Client: A phenylalanine sits in a loop of this site on the probable endolytic peptidoglycan transglycosylase RlpA, among many lysines and arginines. How does my 65-residue minibinder meet it?

The target: MRYCLLLLSIFLFLQVDAQGDTTALDSTALDGSTRIKTGMATYYHRKFEGKRTTSGAKYRRSKLTAAHRSLPFGTIVTVTNVETGKSVDVEINDRGPFTKRYIIDVSEQAAKDLGFFRKGQSKVKISYDKSS

The starting binder: RLEDFTDEELRNFLAFAEDLLRGFREYIREHGDDPEDPEYLRNAREKERTFIDFMREIRRELRRR

The predicted pose of the binder on its target:
Amino acid sequence: MRYCLLLLSIFLFLQVDAQGDTTALDSTALDGSTRIKTGMATYYHRKFEGKRTTSGAKYRRSKLTAAHRSLPFGTIVTVTNVETGKSVDVEINDRGPFTKRYIIDVSEQAAKDLGFFRKGQSKVKISYDKSS
Amino acid sequence: RLEDFTDEELRNFLAFAEDLLRGFREYIREHGDDPEDPEYLRNAREKERTFIDFMREIRRELRRR
Repeated sequence: MRYCLLLLSIFLFLQVDAQGDTTALDSTALDGSTRIKTGMATYYHRKFEGKRTTSGAKYRRSKLTAAHRSLPFGTIVTVTNVETGKSVDVEINDRGPFTKRYIIDVSEQAAKDLGFFRKGQSKVKISYDKSS
Repeated sequence: RLEDFTDEELRNFLAFAEDLLRGFREYIREHGDDPEDPEYLRNAREKERTFIDFMREIRRELRRR
């Protein structure tokens, strides 16, 4: 039973820094700062080049950006293609995907760097810090 | 462009475009009468049109071969 204690330090954060006790809450808070999710990814159609994303920024095929349903704009997400093992960091600047089967839509360049551009989609793992 | 892809790659793109299009249409159907986020709905409609055109282009290219 030996447990698996996932200790992920976000920063010695307010819960412990403020007033509260520094008890085992640190372990849970640290664990809650990095999120890992697995799901399908696809990428933007090239017709969207130059169109404004939900953040107001223009989509550029050559930049490492992505759409996510709820992450704050500006969040940096590490995307790993489970099939190729390749990883890339993308900045969230758009909302979507609308199709629930997909957890993220990446730029064309990110899909190329991840090795799934010619397949159109792939299973990925995404990792990001939830707070800020 | 499309002509740079193999027939198998184009058929794969067609299949996944159909899945995406279905998702765009489902979202539009569920939220189109009373959108909580009009900008997001507009984006969904633009994606729907884009993928309809994309699928048409893929089919045309496959027929040309």

Consultant: That is target F98, contacted by binder F24 and Y27 from helix 1 and Y40, N43, A44 and K47 from helix 2. Elsewhere, acidic binder side chains pair with target K47, K51, R101 and R118. Nothing here is measured; structures and binding effects alike are computed predictions.

Client: The start is the current lead for round one. What does F24W+A44L do?

Consultant: It ranks lower. Binder F24 and A44 both rest against target F98, and the variant cannot be placed reliably. Enlarging both may crowd that ring, though neither substitution can be blamed alone.

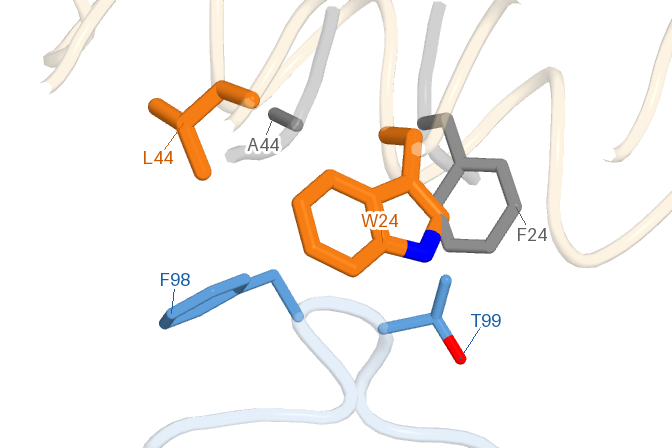
F24W+A44L beside target F98 and T99, with old side chains gray, new ones orange and target residues blue. These views use one predicted model apiece and draw its polar contacts as dashes; the description keeps to bonds found in a majority of the models.

Client: What about L20F, in helix 1?

Consultant: That is a poorer predicted binder. Binder L20 lies against target T42 and Y102, with a backbone hydrogen bond to T99. The variant has no dependable bound structure, so I can only infer that a rigid ring fits worse than leucine.

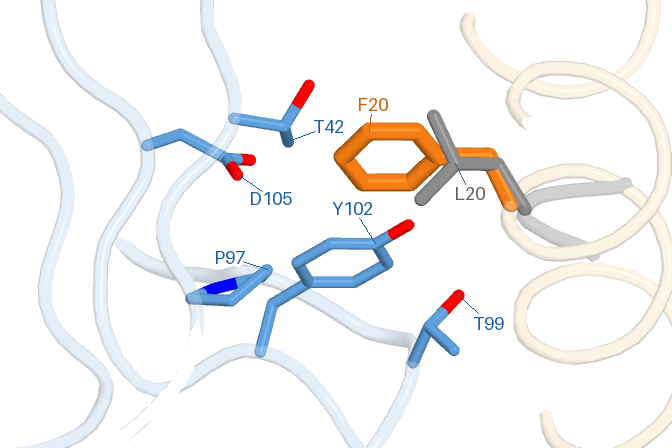
L20F laid onto the earlier pose, with target T42, P97, T99, Y102 and D105.

Client: And E9Q+D19E, on the same helix?

Consultant: The pair ranks worse. Binder E9 forms a salt bridge with target R118, and binder D19 with target R101. One substitution removes a charge and the other extends one, but with the binder's placement uncertain, their effects cannot be separated.

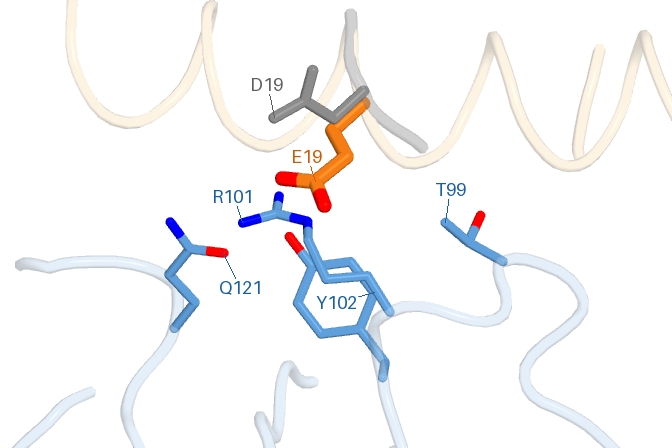
D19E laid onto the earlier pose, with target T99, R101, Y102 and Q121.

Client: How does E46Q fare, in helix 2?

Consultant: It ranks lower. Binder E46 touches target F48 and forms a salt bridge with K51. Glutamine keeps the shape without the charge, and no convincing complex emerges, which suggests that the charge matters.

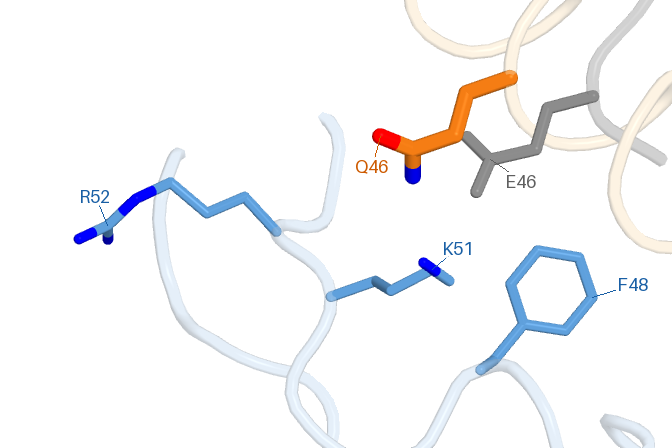
E46Q with target F48, K51 and R52.

Client: What happens with Y40M, earlier in that helix?

Consultant: It ranks higher and becomes the current lead. Methionine meets target R95 and F98 just as tyrosine does, and its flexible chain may settle against them more easily. A close approach of like charges, binder R1 and target R46, also disappears, so the cause is uncertain.

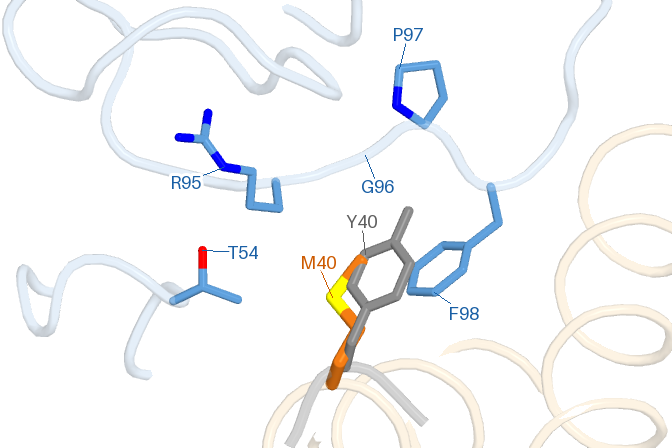
Y40M with target T54, R95, G96, P97 and F98.

Client: Building on that, what about D19I+F54Y?

Consultant: This is a far better predicted binder, and both substitutions carry forward. In helix 1, binder position 19 trades its salt bridge with target R101 and backbone hydrogen bond to T99 for packing against T99, R101 and Y102. In helix 2, binder Y54 keeps the contact with target H45 and adds a hydrogen bond to it. Binder R42 also gains a hydrogen bond to the target R52 backbone, while binder K47 leaves target F98. The nonpolar surface, the hydroxyl or both could account for the gain.

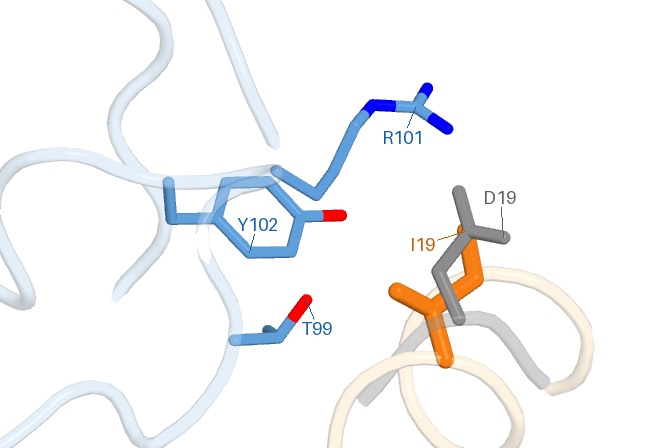
D19I with target T99, R101 and Y102.

Client: How does F16W, in helix 1, compare?

Consultant: It ranks far below the current lead. Tryptophan keeps phenylalanine's contacts with target G120 and Q121 and reaches T42. Other contacts shift, however: some packing appears, but binder R42 loses its hydrogen bond to target R52, and binder K47 its salt bridge with target D94. The larger ring may displace the binder.

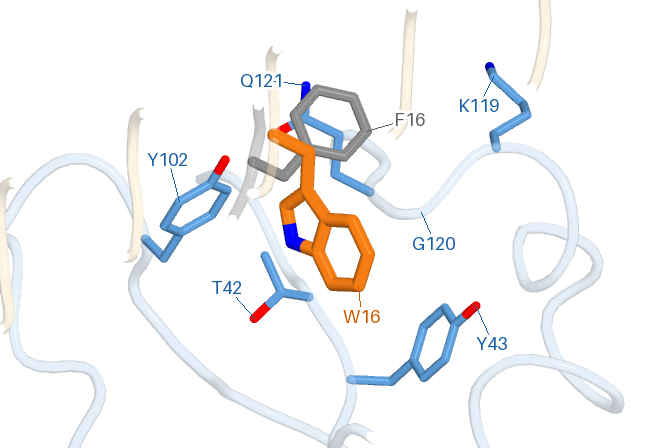
F16W with target T42, Y43, Y102, K119, G120 and Q121.

Client: What does M40E do?

Consultant: It ranks far worse. Binder M40 lies against target R95 and F98, and glutamate leaves no trustworthy binding arrangement. Despite the nearby arginine, a carboxylate is probably costly to bury beside the aromatic ring.

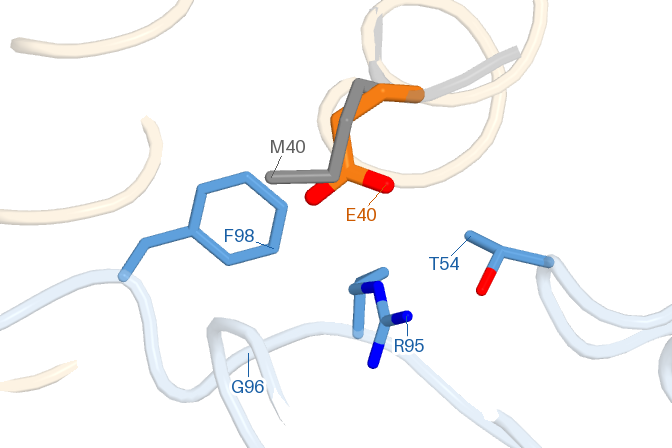
M40E laid onto the earlier pose, with target T54, R95, G96 and F98.

Client: And F13Y+F16Y, both in helix 1?

Consultant: The result is a much poorer predicted binder. Binder F13 covers target R118 and G120, and binder F16 covers target G120 and Q121. The variant's position is unresolved. Added hydroxyls may lack room or partners against this loop, though either substitution could be responsible.

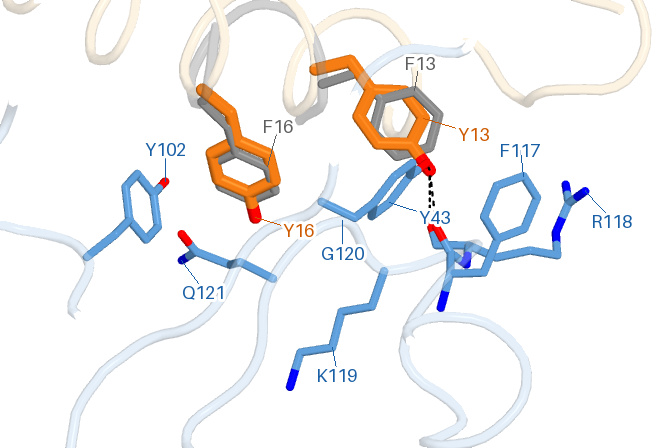
F13Y+F16Y with target Y43, Y102 and F117 through Q121.

Client: What comes of E9L+Y27F, toward opposite ends of that helix?

Consultant: That round ranks far lower. Binder L9 still touches target R118 but cannot form the salt bridge, and binder D4, F5 and F13 lose their contacts with that arginine. Binder F27 meets target F98 as tyrosine does. The losses point toward E9L, but no variant isolates it.

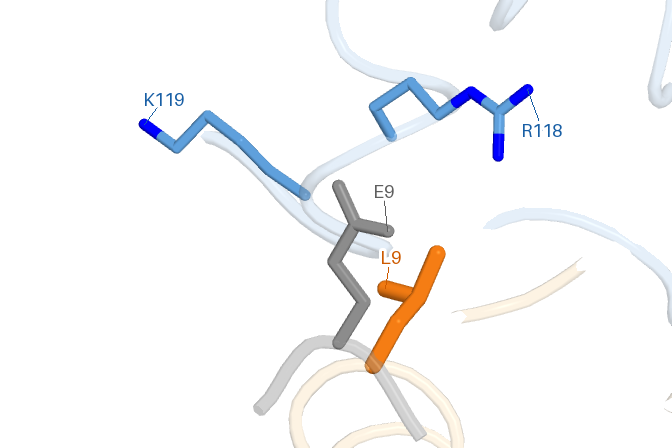
E9L with target R118 and K119.

Client: What about F24A?

Consultant: It ranks better and joins the current lead. Alanine only grazes target F98, giving up phenylalanine's packing, while binder K47 regains its contact with that ring. A smaller side chain here plausibly lets helix 2 sit better against the target loop.

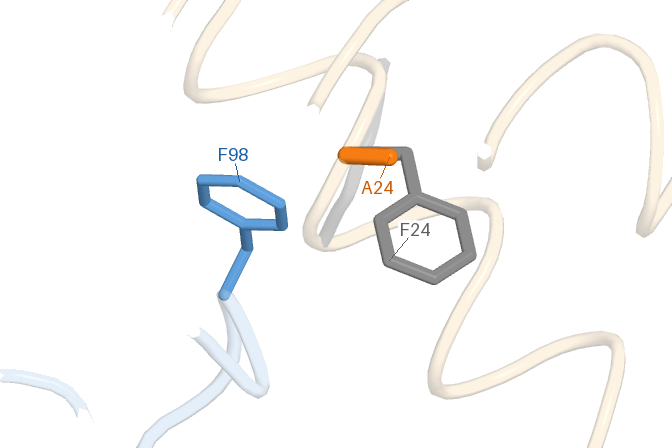
F24A with target F98.

Client: And R1D, in the binder's opening loop?

Consultant: The ranking is essentially unchanged, so R1 stays. Arginine hardly reaches target R46, whereas aspartate forms a salt bridge with it. A charge pair at a chain end may be too mobile or exposed to water to add much.

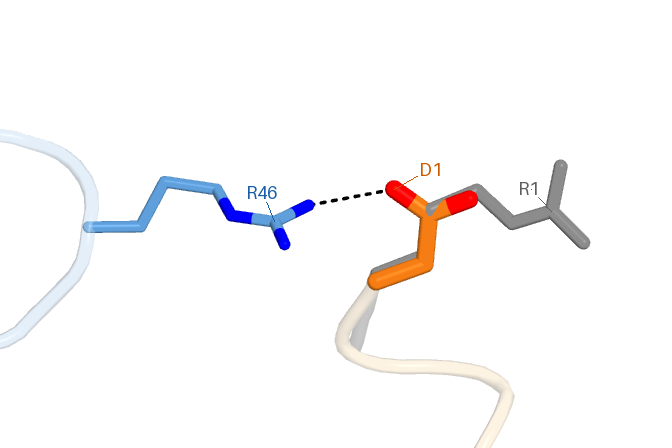
R1D with target R46.

Client: How does T50Y fare, in helix 2?

Consultant: It ranks worse. Binder T50 fits against target K47, F48 and K51, and tyrosine keeps only F48 and K51. Binder I19 gains contact with target Y102, but binder R42 and D53 lose their packing against target R52 and K47, respectively. The ring may be too bulky here.

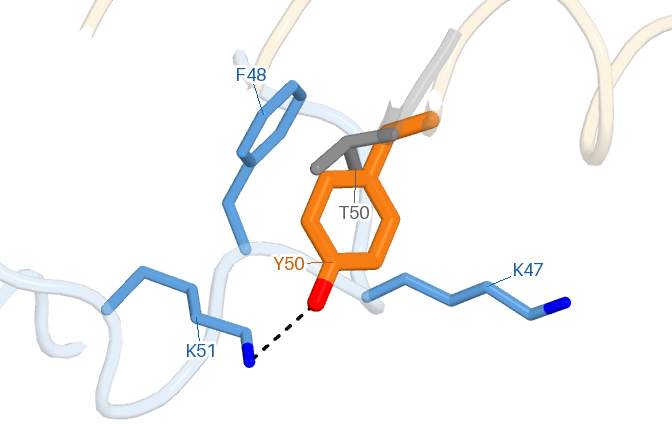
T50Y with target K47, F48 and K51.

Client: What does R1H do?

Consultant: It ranks about level with the current lead and is not carried forward. Like arginine, histidine merely brushes target R46, consistent with this position contributing little.

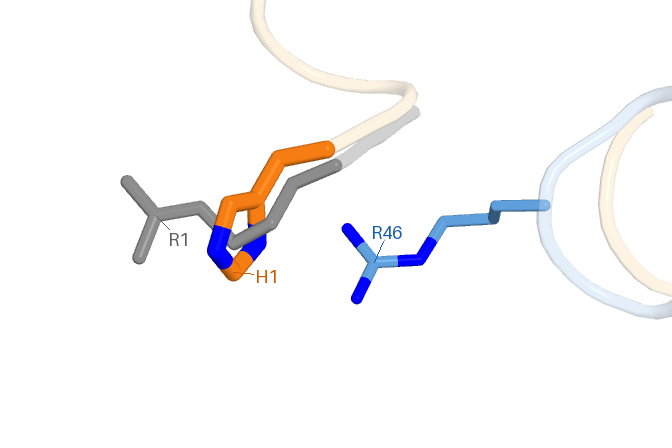
R1H with target R46.

Client: What about G23L, in helix 1?

Consultant: It is a far poorer predicted binder. Binder G23 only skims target F98 and T99, and the leucine variant has no reliable placement. Leucine generally favors helices more than glycine does, but here it probably takes space that the target loop needs.

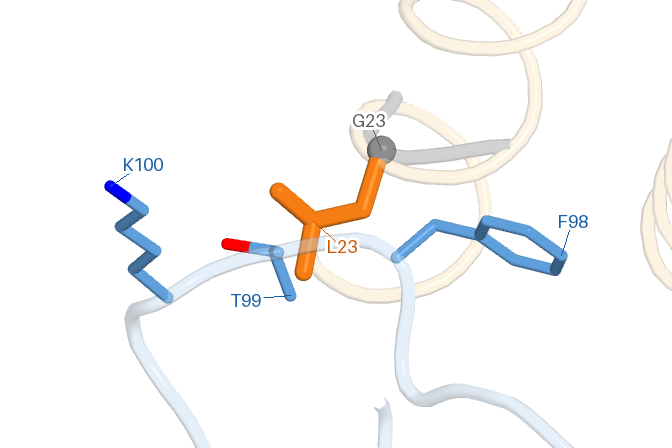
G23L laid onto the earlier pose, with target F98, T99 and K100.

Client: And E46Y?

Consultant: That ranks lower. Tyrosine contacts target F48 and K51 but gives up glutamate's salt bridge with K51. Although binder I19 and N43 gain packing, binder E39 loses its links to target R52 and T54, and binder R42 its hydrogen bond to target R52. As with E46Q, losing the charge seems the likely cost.

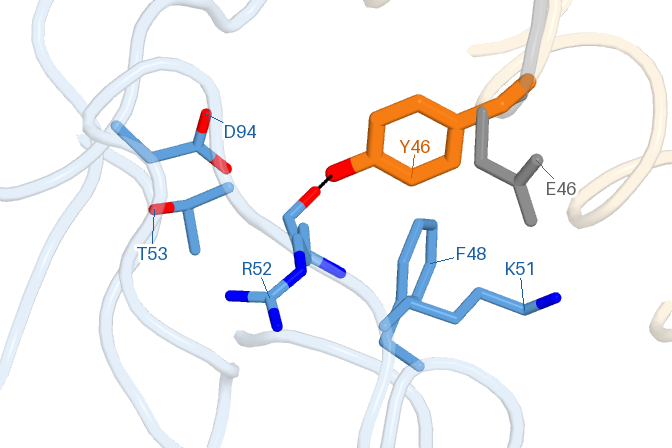
E46Y with target F48, K51, R52, T53 and D94.

Client: Which design is best overall?

Consultant: The one carrying D19I+F24A+Y40M+F54Y, which ranks far above the start and has a confidently predicted interface.

Its sequence: RLEDFTDEELRNFLAFAEILLRGAREYIREHGDDPEDPEMLRNAREKERTFIDYMREIRRELRRR

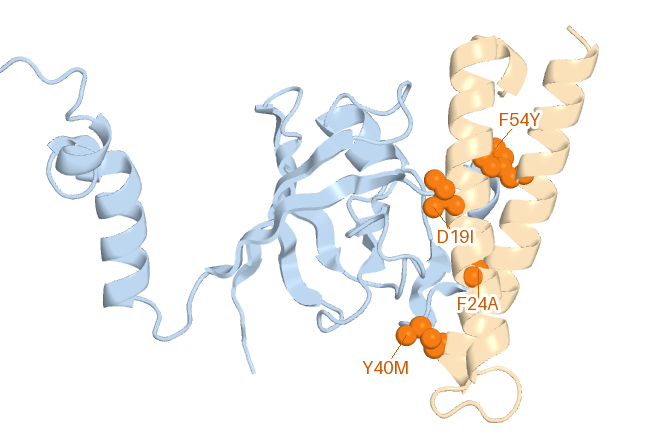
The whole final complex, target pale blue and binder pale orange, with the side chains of D19I+F24A+Y40M+F54Y as orange spheres.

Client: So what does this target want from a binder?

Consultant: The predictions favor surrounding target F98 without crowding it: binder Y27, M40, A44 and K47 supply the contact, while positions 23 and 24 stay small. Along helix 1, they favor phenylalanines at 13 and 16 against the target loop around G120, and leucine at 20. Nonpolar I19 and hydroxyl-bearing Y54 are favored as a pair, although in the final model binder Y54 rests against target H45 without the earlier hydrogen bond.

Around that packing, the preferred design sets acidic side chains against the target's basic ones, with binder E9, E39, E46 and E57 facing target R118, R52, K51 and K47, respectively. The evidence is most direct for binder E46, while charge at binder position 1 makes little difference.

The predictions disfavor extra bulk at binder positions 16, 20, 23 and 50, glutamate at 40, and loss of the acid at 46. With less certainty about the individual substitutions, they also disfavor neutralizing position 9, enlarging 24 and 44 together, and placing tyrosines at both 13 and 16.